# A nanobody against an energy-coupling factor transporter ATPase

The starting design is a nanobody that uses all three CDR loops to contact the ATP-binding protein of an energy-coupling factor transport system from Bacillota. All structures and effects described here come from a prediction model, and real binding may differ.

Target sequence: MTDFITISNMNCSIRDIHILKDISLVFTDKGFTSLTGPNGSGKTTLGKVMTGILPFQSGQVSIEGKDIRSMSLPQIGRKIGYLFQNPDKQIFAPTVFEELAFGMKFKNCGEDEIRERTDEMLDIFDLKSIRDSTSYFLSQGEKQRLAIAAVLLNDPEFLILDEPTTGLDIKRKEDLSRYLDRIKSKVGILMISHDKSFIDRHSDRIIKLEGGCVKYDKRC

Starting nanobody: QVQLVESGGGSVQPGESLRLSCQASGRNFELFFLAWYRQAPGKQRELVARISNEGYPYYGDSAWGRFTISRDNTRNTVYLQMTSLNVEDTAVYYCNGLIRVFFSFGFPEEYWGRGTQVTVSS

Backbone model:
């Protein structure tokens, strides 16, 4: 377990509104951290600063010791998987299968390996019956499951999941739970969530933001 | 396939302003992370500004405080408003689009415009 993302005295303002105030946090390459707090407390803003989507005005943010401001978005995106709160912000390919297979095709995986891993993910997230369906016309719940599956399938070094259980029924939450339990010893996870039962089940660490400040940061 | 076409370049005097536009053809503009890069003669291409698919701007050191990036998803257009221009801003300005940034693959789908010249001289 080694430091993956280090944040030191970081301040972030958006359109002159001070959203994150003097944030210092360290996230390691393994384990499961839940980020909680009321809406508007800066949770999503923090996740986006950690990926270079949003700038910050003072302090330091590093990924594996490298200043994030010296990294391009493609460089950051090779290391961090990010699930947007709205799945319409990240689904691109024409079909469900193509969306899932993209990363493995890029990595030159064999055709059999691609089919096997994609089929497993289709089964886990109950997407088999729509494998060849047009991804853009899926229901919101189907889009959510597809976006989650795609992010997970591409083997990131660290995951940021923005409200991943919103819109999932109990069975789909259980499927996600089993998968996250399988990988959290190998992948650092930050989940932004209000889902208390999911937080209580999975979290090794809980951070609460309030008013743009760390209210508490505790190990479970 | 996405095509990016820049416009709005030209010659201006120090202290003046220009607004660059980049029109995208094709679908899924709302998914793109869009950026402006520039390349001055004899220098490497550098990031000027980028804007996320959700509209969050990010500025490189050369642009901070003087330039504003924005997007209009209804017109499939990204803008760079440049103020207080100086001779060091003379460069070809390129529009850039990225999709799939956060799927942990080393091959982002990346698109470039052909560029528009900005010249600042007295």
């Amino acid at each position: 377990m080694t430091d993956f993302i280090t944040i030191s005295n970081m301040n972030c303002s958006i359109r002159d509104i001070h959203i994150l105030k003097d944030i210092s946090l360290v996230f390691t390459d393994k384990g499961f951290t839940s980020l909680t707090g009321p809406n508007g407390s800066g949770k999503t803003t923090l996740g986006k600063v950690m990926t270079g989507i949003l700038p910050f005005q003072s302090g330091q943010v590093s990924i594996e010791g490298k200043d994030i401001r010296s990294m391009s978005l493609p460089q950051i995106g090779r290391k961090i998987g990010y699930l947007f709160q709205n799945p319409d912000k990240q689904i691109f390919a024409p079909t469900v299968f193509e969306e899932l297979a993209f990363g493995m095709k890029f990595k030159n995986c064999g055709e059999d390996e691609i089919r096997e891993r994609t089929d497993e993910m289709l089964d886990i997230f109950d997407l088999k019956s729509i494998r060849d369906s047009t991804s853009y016309f899926l229901s919101q719940g189907e889009k959510q499951r597809l976006a989650i599956a795609a992010v997970l399938l591409n083997d990131p070094e660290f995951l940021i999941l923005d409200e991943p259980t919103t819109g999932l029924d109990i069975k789909r939450k259980e499927d996600l739970s089993r998968y996250l339990d399988r990988i959290k010893s190998k992948v650092g996870i930050l989940m932004i969530s209000h889902d208390k039962s999911f937080i209580d089940r999975h979290s090794d660490r809980i951070i609460k933001l309030e008013g743009g400040c760390v209210k508490y940061d505790k190990r479970c | 396939q996405v095509q990016l076409v820049e416009s709005g370049g030209g010659s201006v005097q120090p202290g003046e302003s220009l607004r660059l536009s980049c029109q995208a053809s094709g679908r899924n503009f709302e998914l793109f992370f869009l950026a402006w890069y520039r390349q001055a003669p004899g220098k490497q291409r550098e990031l000027v500004a980028r804007i996320s698919n959700e509209g969050y701007p990010y500025y490189g050191d050369s642009a901070w405080g003087r330039f504003t990036i924005s997007r209009d998803n209804t017109r499939n257009t990204v803008y760079l408003q440049m103020t207080s221009l100086n001779v060091e801003d003379t460069a070809v300005y390129y529009c850039n689009g990225l999709i799939r940034v956060f799927f942990s693959f080393g091959f982002p789908e990346e698109y470039w415009g052909r560029g528009t010249q900005v010249t600042v001289s007295s």

Residues are numbered sequentially along each chain, not by an antibody scheme. CDR1 rests on target Lys89 and Phe92, while CDR2 lies along target Lys48 to Pro55. CDR3 spreads over a largely nonpolar surface that includes target Leu73, Tyr82, Phe102 and Phe106. Each mutant carries swaps in the nanobody and is compared with the incumbent, the best design so far.

## CDR3 and the flanking loops

The first mutant combines I99L and F105H. Ile99 touches target Phe92, and Phe105 lies against target Phe102 and Gly103. The calculation strongly disfavors the pair. It finds no reliable binding position, and the contacts do not reveal whether one swap or the combination is responsible.

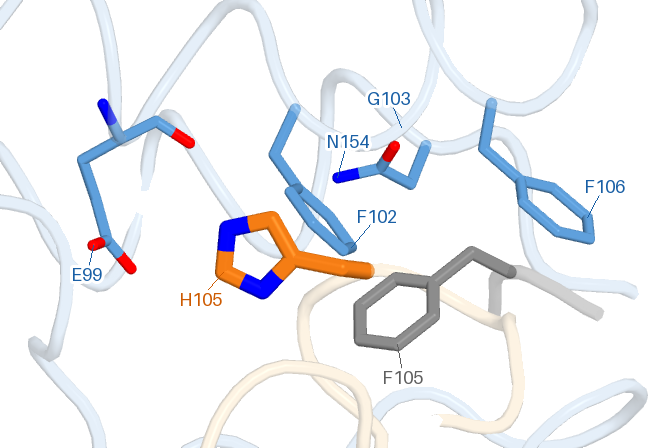
F105H overlaid on the incumbent's pose, with the old side chain gray, the new one orange, and target residues including Phe102 and Gly103 blue. These views use one predicted model apiece and draw its polar contacts as dashes; the discussion ignores those that don't recur across predictions.

Next come S52H and S104N, at serines that graze target Ile53 and contact target Pro156, respectively. This mutant ranks far lower. Its placement is uncertain, possibly because larger side chains crowd sites that accommodate serine.

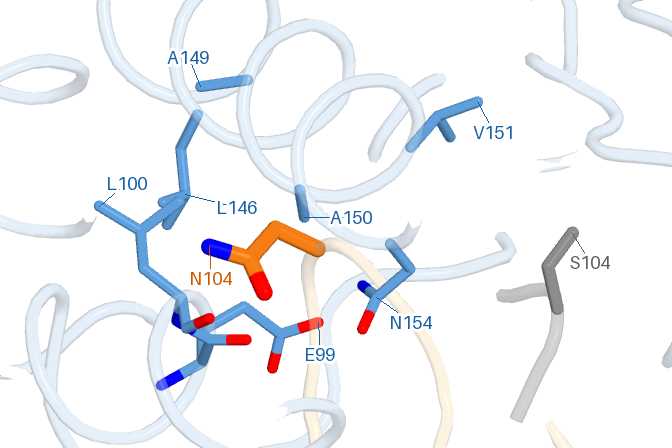
S104N overlaid near target Ala150, Val151 and Asn154.

Y58S removes a ring that rests on target Pro55, while F107Y adds a hydroxyl to the ring touching target Phe106. The result is a much poorer predicted binder, with no dependable pose. Losing the ring-to-proline contact or burying a hydroxyl could each be costly.

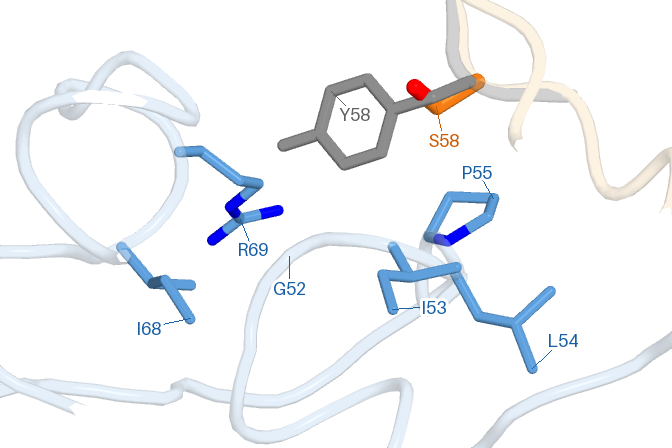
Y58S overlaid near target Leu54 and Pro55.

L31I reshapes the side chain against target Lys89 and Phe92, and S104K replaces the serine beside target Pro156. The modelled interaction gets much weaker. No new contacts can be trusted, but isoleucine's branching or lysine's length and charge may fit badly.

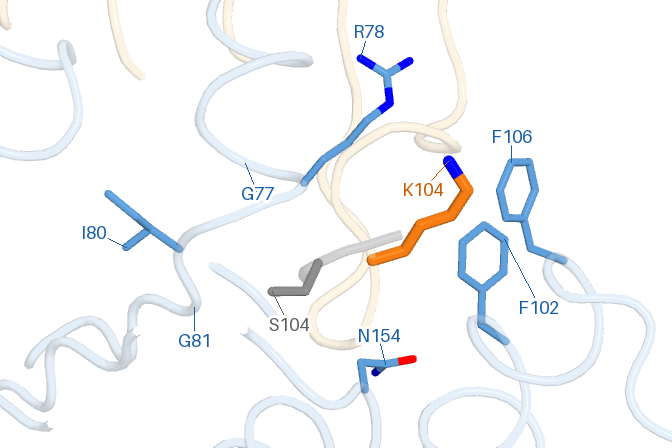
S104K overlaid near target Arg78, Ile80 and Asn154.

N28T and P108T put threonines where Asn28 meets target Phe92 and Pro108 meets target Pro74. The mutant ranks far below the incumbent and has no well-defined placement. Proline restricts the backbone, so its removal might loosen CDR3, though the CDR1 swap could also matter.

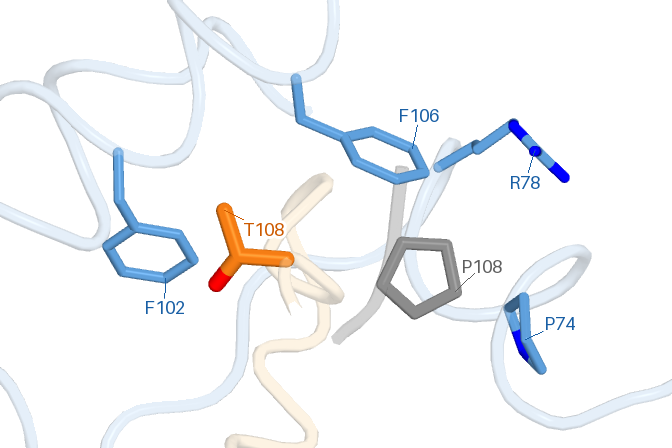
P108T with target Pro74, Arg78 and Phe106.

## CDR2 and its neighbors

Phe33 touches target Ile53 and Leu73, and Asn53 hydrogen-bonds to the backbone of target Lys89. Swapping them together, F33R with N53A, is heavily disfavored. The model cannot settle on a complex, plausibly because a charge enters a nonpolar patch while a hydrogen-bonding group disappears.

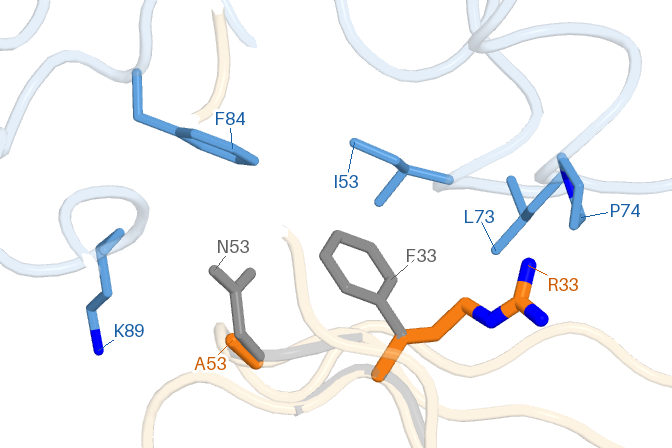
F33R and N53A overlaid near target Ile53, Leu73 and Lys89.

N53V replaces that same bonding asparagine, and Y58N replaces the tyrosine on target Pro55. Predicted binding falls sharply, leaving the pose in doubt. Valine's side chain cannot hydrogen-bond, and asparagine, like serine earlier, offers proline no ring; either loss may contribute.

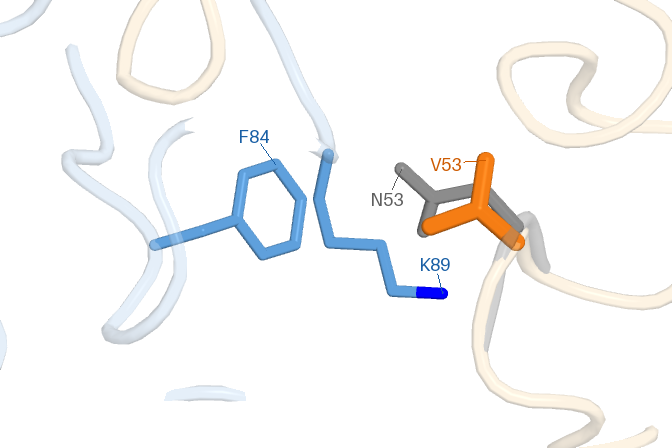
N53V overlaid near target Phe84 and Lys89.

E54Y and Y56T alter the glutamate that forms a salt bridge with target Lys48 and the tyrosine lying against target Lys48 and Leu54. This is a far poorer predicted binder. It cannot be placed reliably, perhaps because it gives up both the charge pair and the adjacent aromatic contact.

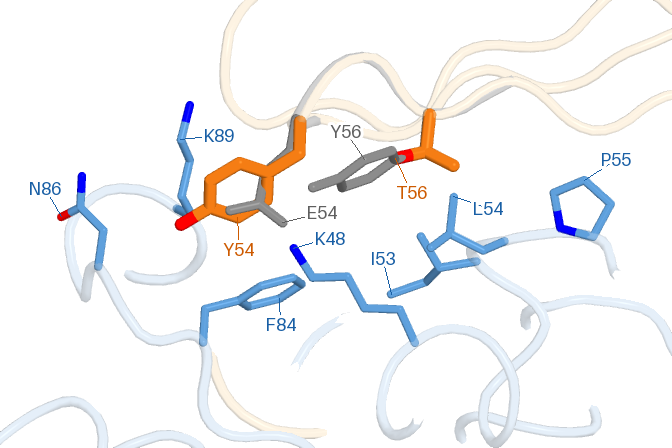
E54Y and Y56T overlaid near target Lys48, Leu54 and Phe84.

## Across the three loops

L31F enlarges the leucine on target Lys89 and Phe92, and S104R enlarges the serine at target Pro156. The pair ranks much lower, with no trustworthy geometry. Asparagine, lysine and arginine at nanobody position 104 now all suggest limited room, although each comes with another swap.

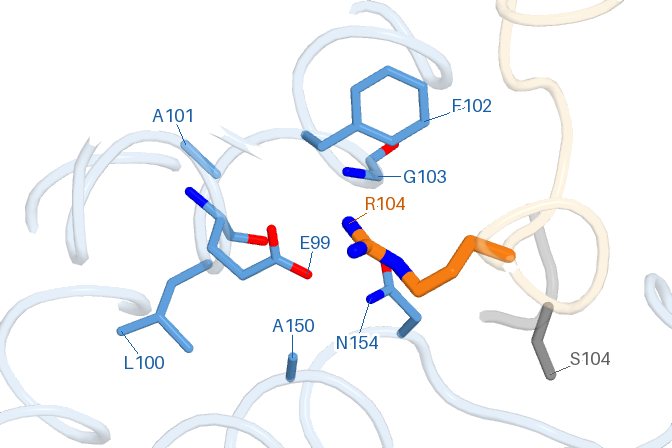
S104R overlaid near target Glu99, Phe102 and Asn154.

E54A trims away the partner of target Lys48, while P108F replaces the proline on target Pro74. The modelled interaction weakens greatly, and the arrangement is unresolved. As before, the lost salt bridge or a less constrained loop could explain it.

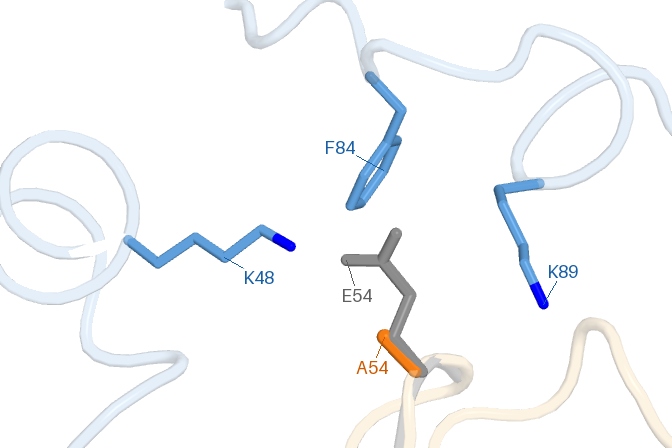
E54A overlaid near target Lys48, Phe84 and Lys89.

R50Q comes with F102L. Arg50 hydrogen-bonds to the backbone of target Gly52. The nanobody's Phe102 nestles among target Thr51, Ile53, Gly77 and Tyr82, pairing backbone to backbone with that tyrosine. The calculation strongly disfavors this mutant and yields no convincing pose. Glutamine may fall short of arginine's reach, and leucine may underfill the pocket.

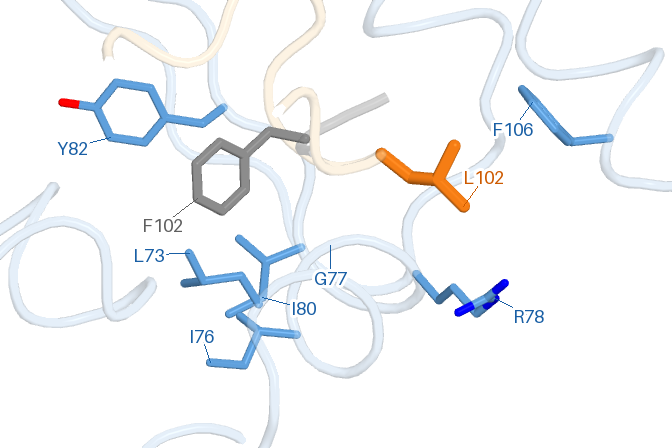
F102L with target Leu73, Gly77 and Tyr82.

## Around target Phe92

L31K and I99L change two residues that touch target Phe92, with Leu31 also contacting target Lys89. The mutant ranks far higher and becomes the incumbent, carrying both swaps forward.

Both new side chains still meet target Phe92, and Lys31 adds a hydrogen bond to the backbone of target Ile91. Elsewhere, the backbone of nanobody Phe103 gains a bond to target Asn154, while Asn28 loses its packing against target Phe92 and Asn53 its bond to the target Lys89 backbone. Lysine may suit this site because its carbon chain covers the ring while its amine reaches a carbonyl. Neither swap is tested alone, so the credit cannot be divided.

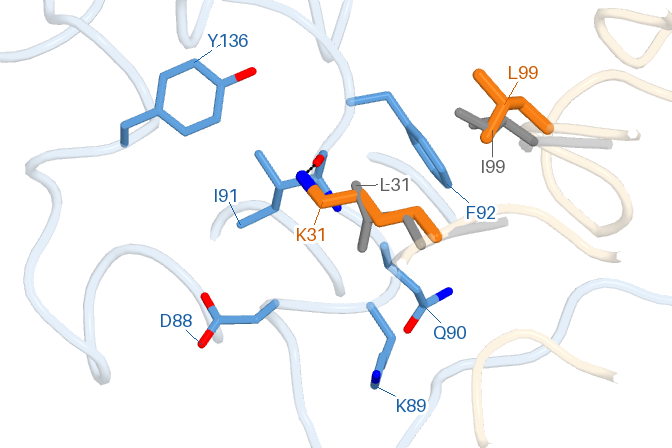
L31K and I99L with target Lys89, Ile91 and Phe92.

N28Y and K31V replace residues that now hydrogen-bond to the target backbone at Phe92 and Ile91, respectively. The outcome is a much poorer predicted binder whose position is unclear. Valine cannot reproduce lysine's bond, and tyrosine may be too bulky to stand in for asparagine.

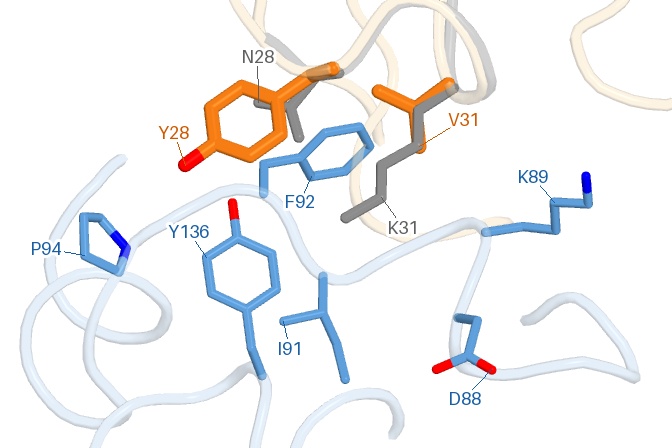
N28Y and K31V overlaid near target Ile91, Phe92 and Pro94.

## Near target Asn154 and Lys48

F103E and F105H make two CDR3 residues polar. In the incumbent, Phe103 touches target Gln90, Phe92, Ala150 and Val151, and Phe105 sits against target Lys107, Asn154 and Asp155. The calculation favors the mutant, and both swaps are kept.

Glu103 hydrogen-bonds to target Gln90 while retaining contact with target Phe92 and the backbone bond to target Asn154. His105 bonds to the target backbone at Arg78, Asn154 and Asp155. These polar contacts probably outweigh the lost nonpolar ones. Notice that I99L and F105H, strongly disfavored together in the first mutant, are now both present: their effect appears to depend on the surrounding residues.

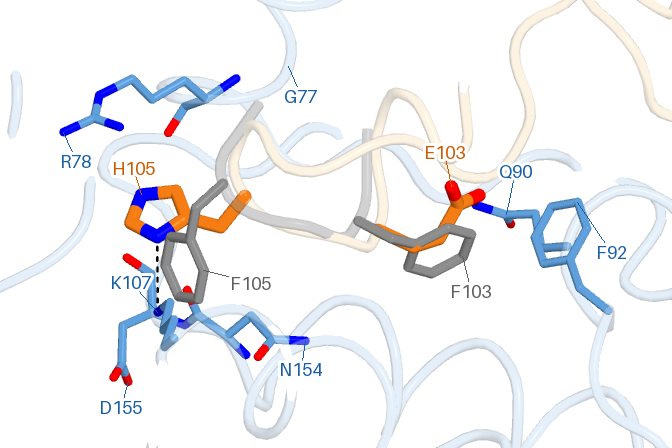
F103E and F105H with target Arg78, Gln90, Asn154 and Asp155.

E54R reverses the charge paired with target Lys48, and Y56F removes the hydroxyl from the ring on target Leu54. The modelled interaction gets far weaker, so the incumbent stays. Phe56 keeps the leucine contact, but Arg54 puts a positive charge near target Lys48, and Asn53 loses contact with target Phe84. Repulsion in place of a salt bridge is the likeliest cause, consistent with the earlier mutants lacking Glu54.

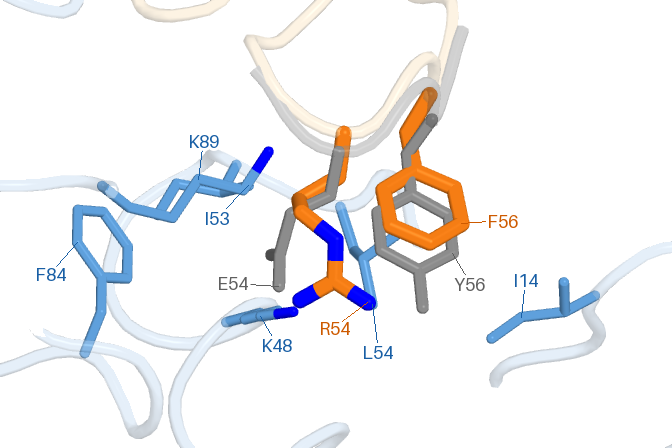
E54R and Y56F with target Lys48, Leu54 and Phe84.

## The whole interface

The best design overall carries L31K, I99L, F103E and F105H. It ranks far above the start, and its interface is predicted with confidence.

Final nanobody: QVQLVESGGGSVQPGESLRLSCQASGRNFEKFFLAWYRQAPGKQRELVARISNEGYPYYGDSAWGRFTISRDNTRNTVYLQMTSLNVEDTAVYYCNGLLRVFESHGFPEEYWGRGTQVTVSS

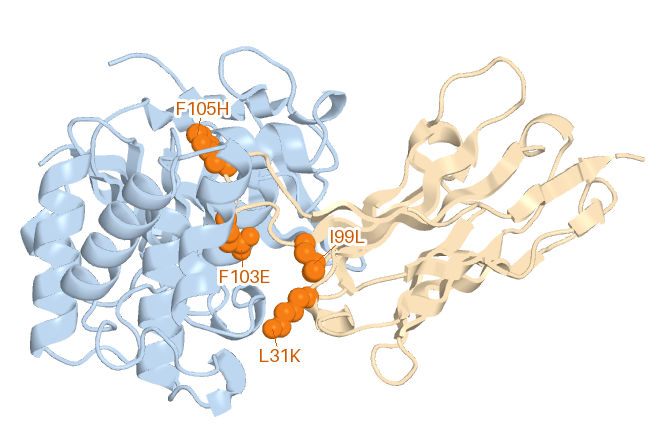
The final complex, with the target pale blue, the nanobody pale orange, and side chains that differ from the start as orange spheres.

The predictions favor a nonpolar core supported by well-placed polar groups. The nanobody's Phe33, Val101 and Phe102 cover the patch around target Ile53, Leu73 and Tyr82. Leu99 meets target Phe92, Tyr58 meets target Pro55, and Phe107 meets target Phe106. Complementary charges pair Glu54 with target Lys48 and Arg100 with target Glu99. Hydrogen-bond donors at nanobody positions 28, 31, 50 and 105 reach the target backbone, and an acceptor at 103 reaches target Gln90.

Because every mutant changes two residues, the cautions about single positions are inferences. The predictions favor keeping nanobody position 54 acidic, 104 small, 53 an asparagine and 108 a proline. They argue against removing the rings at 33, 58 and 102, and against placing a positive charge beside target Lys48.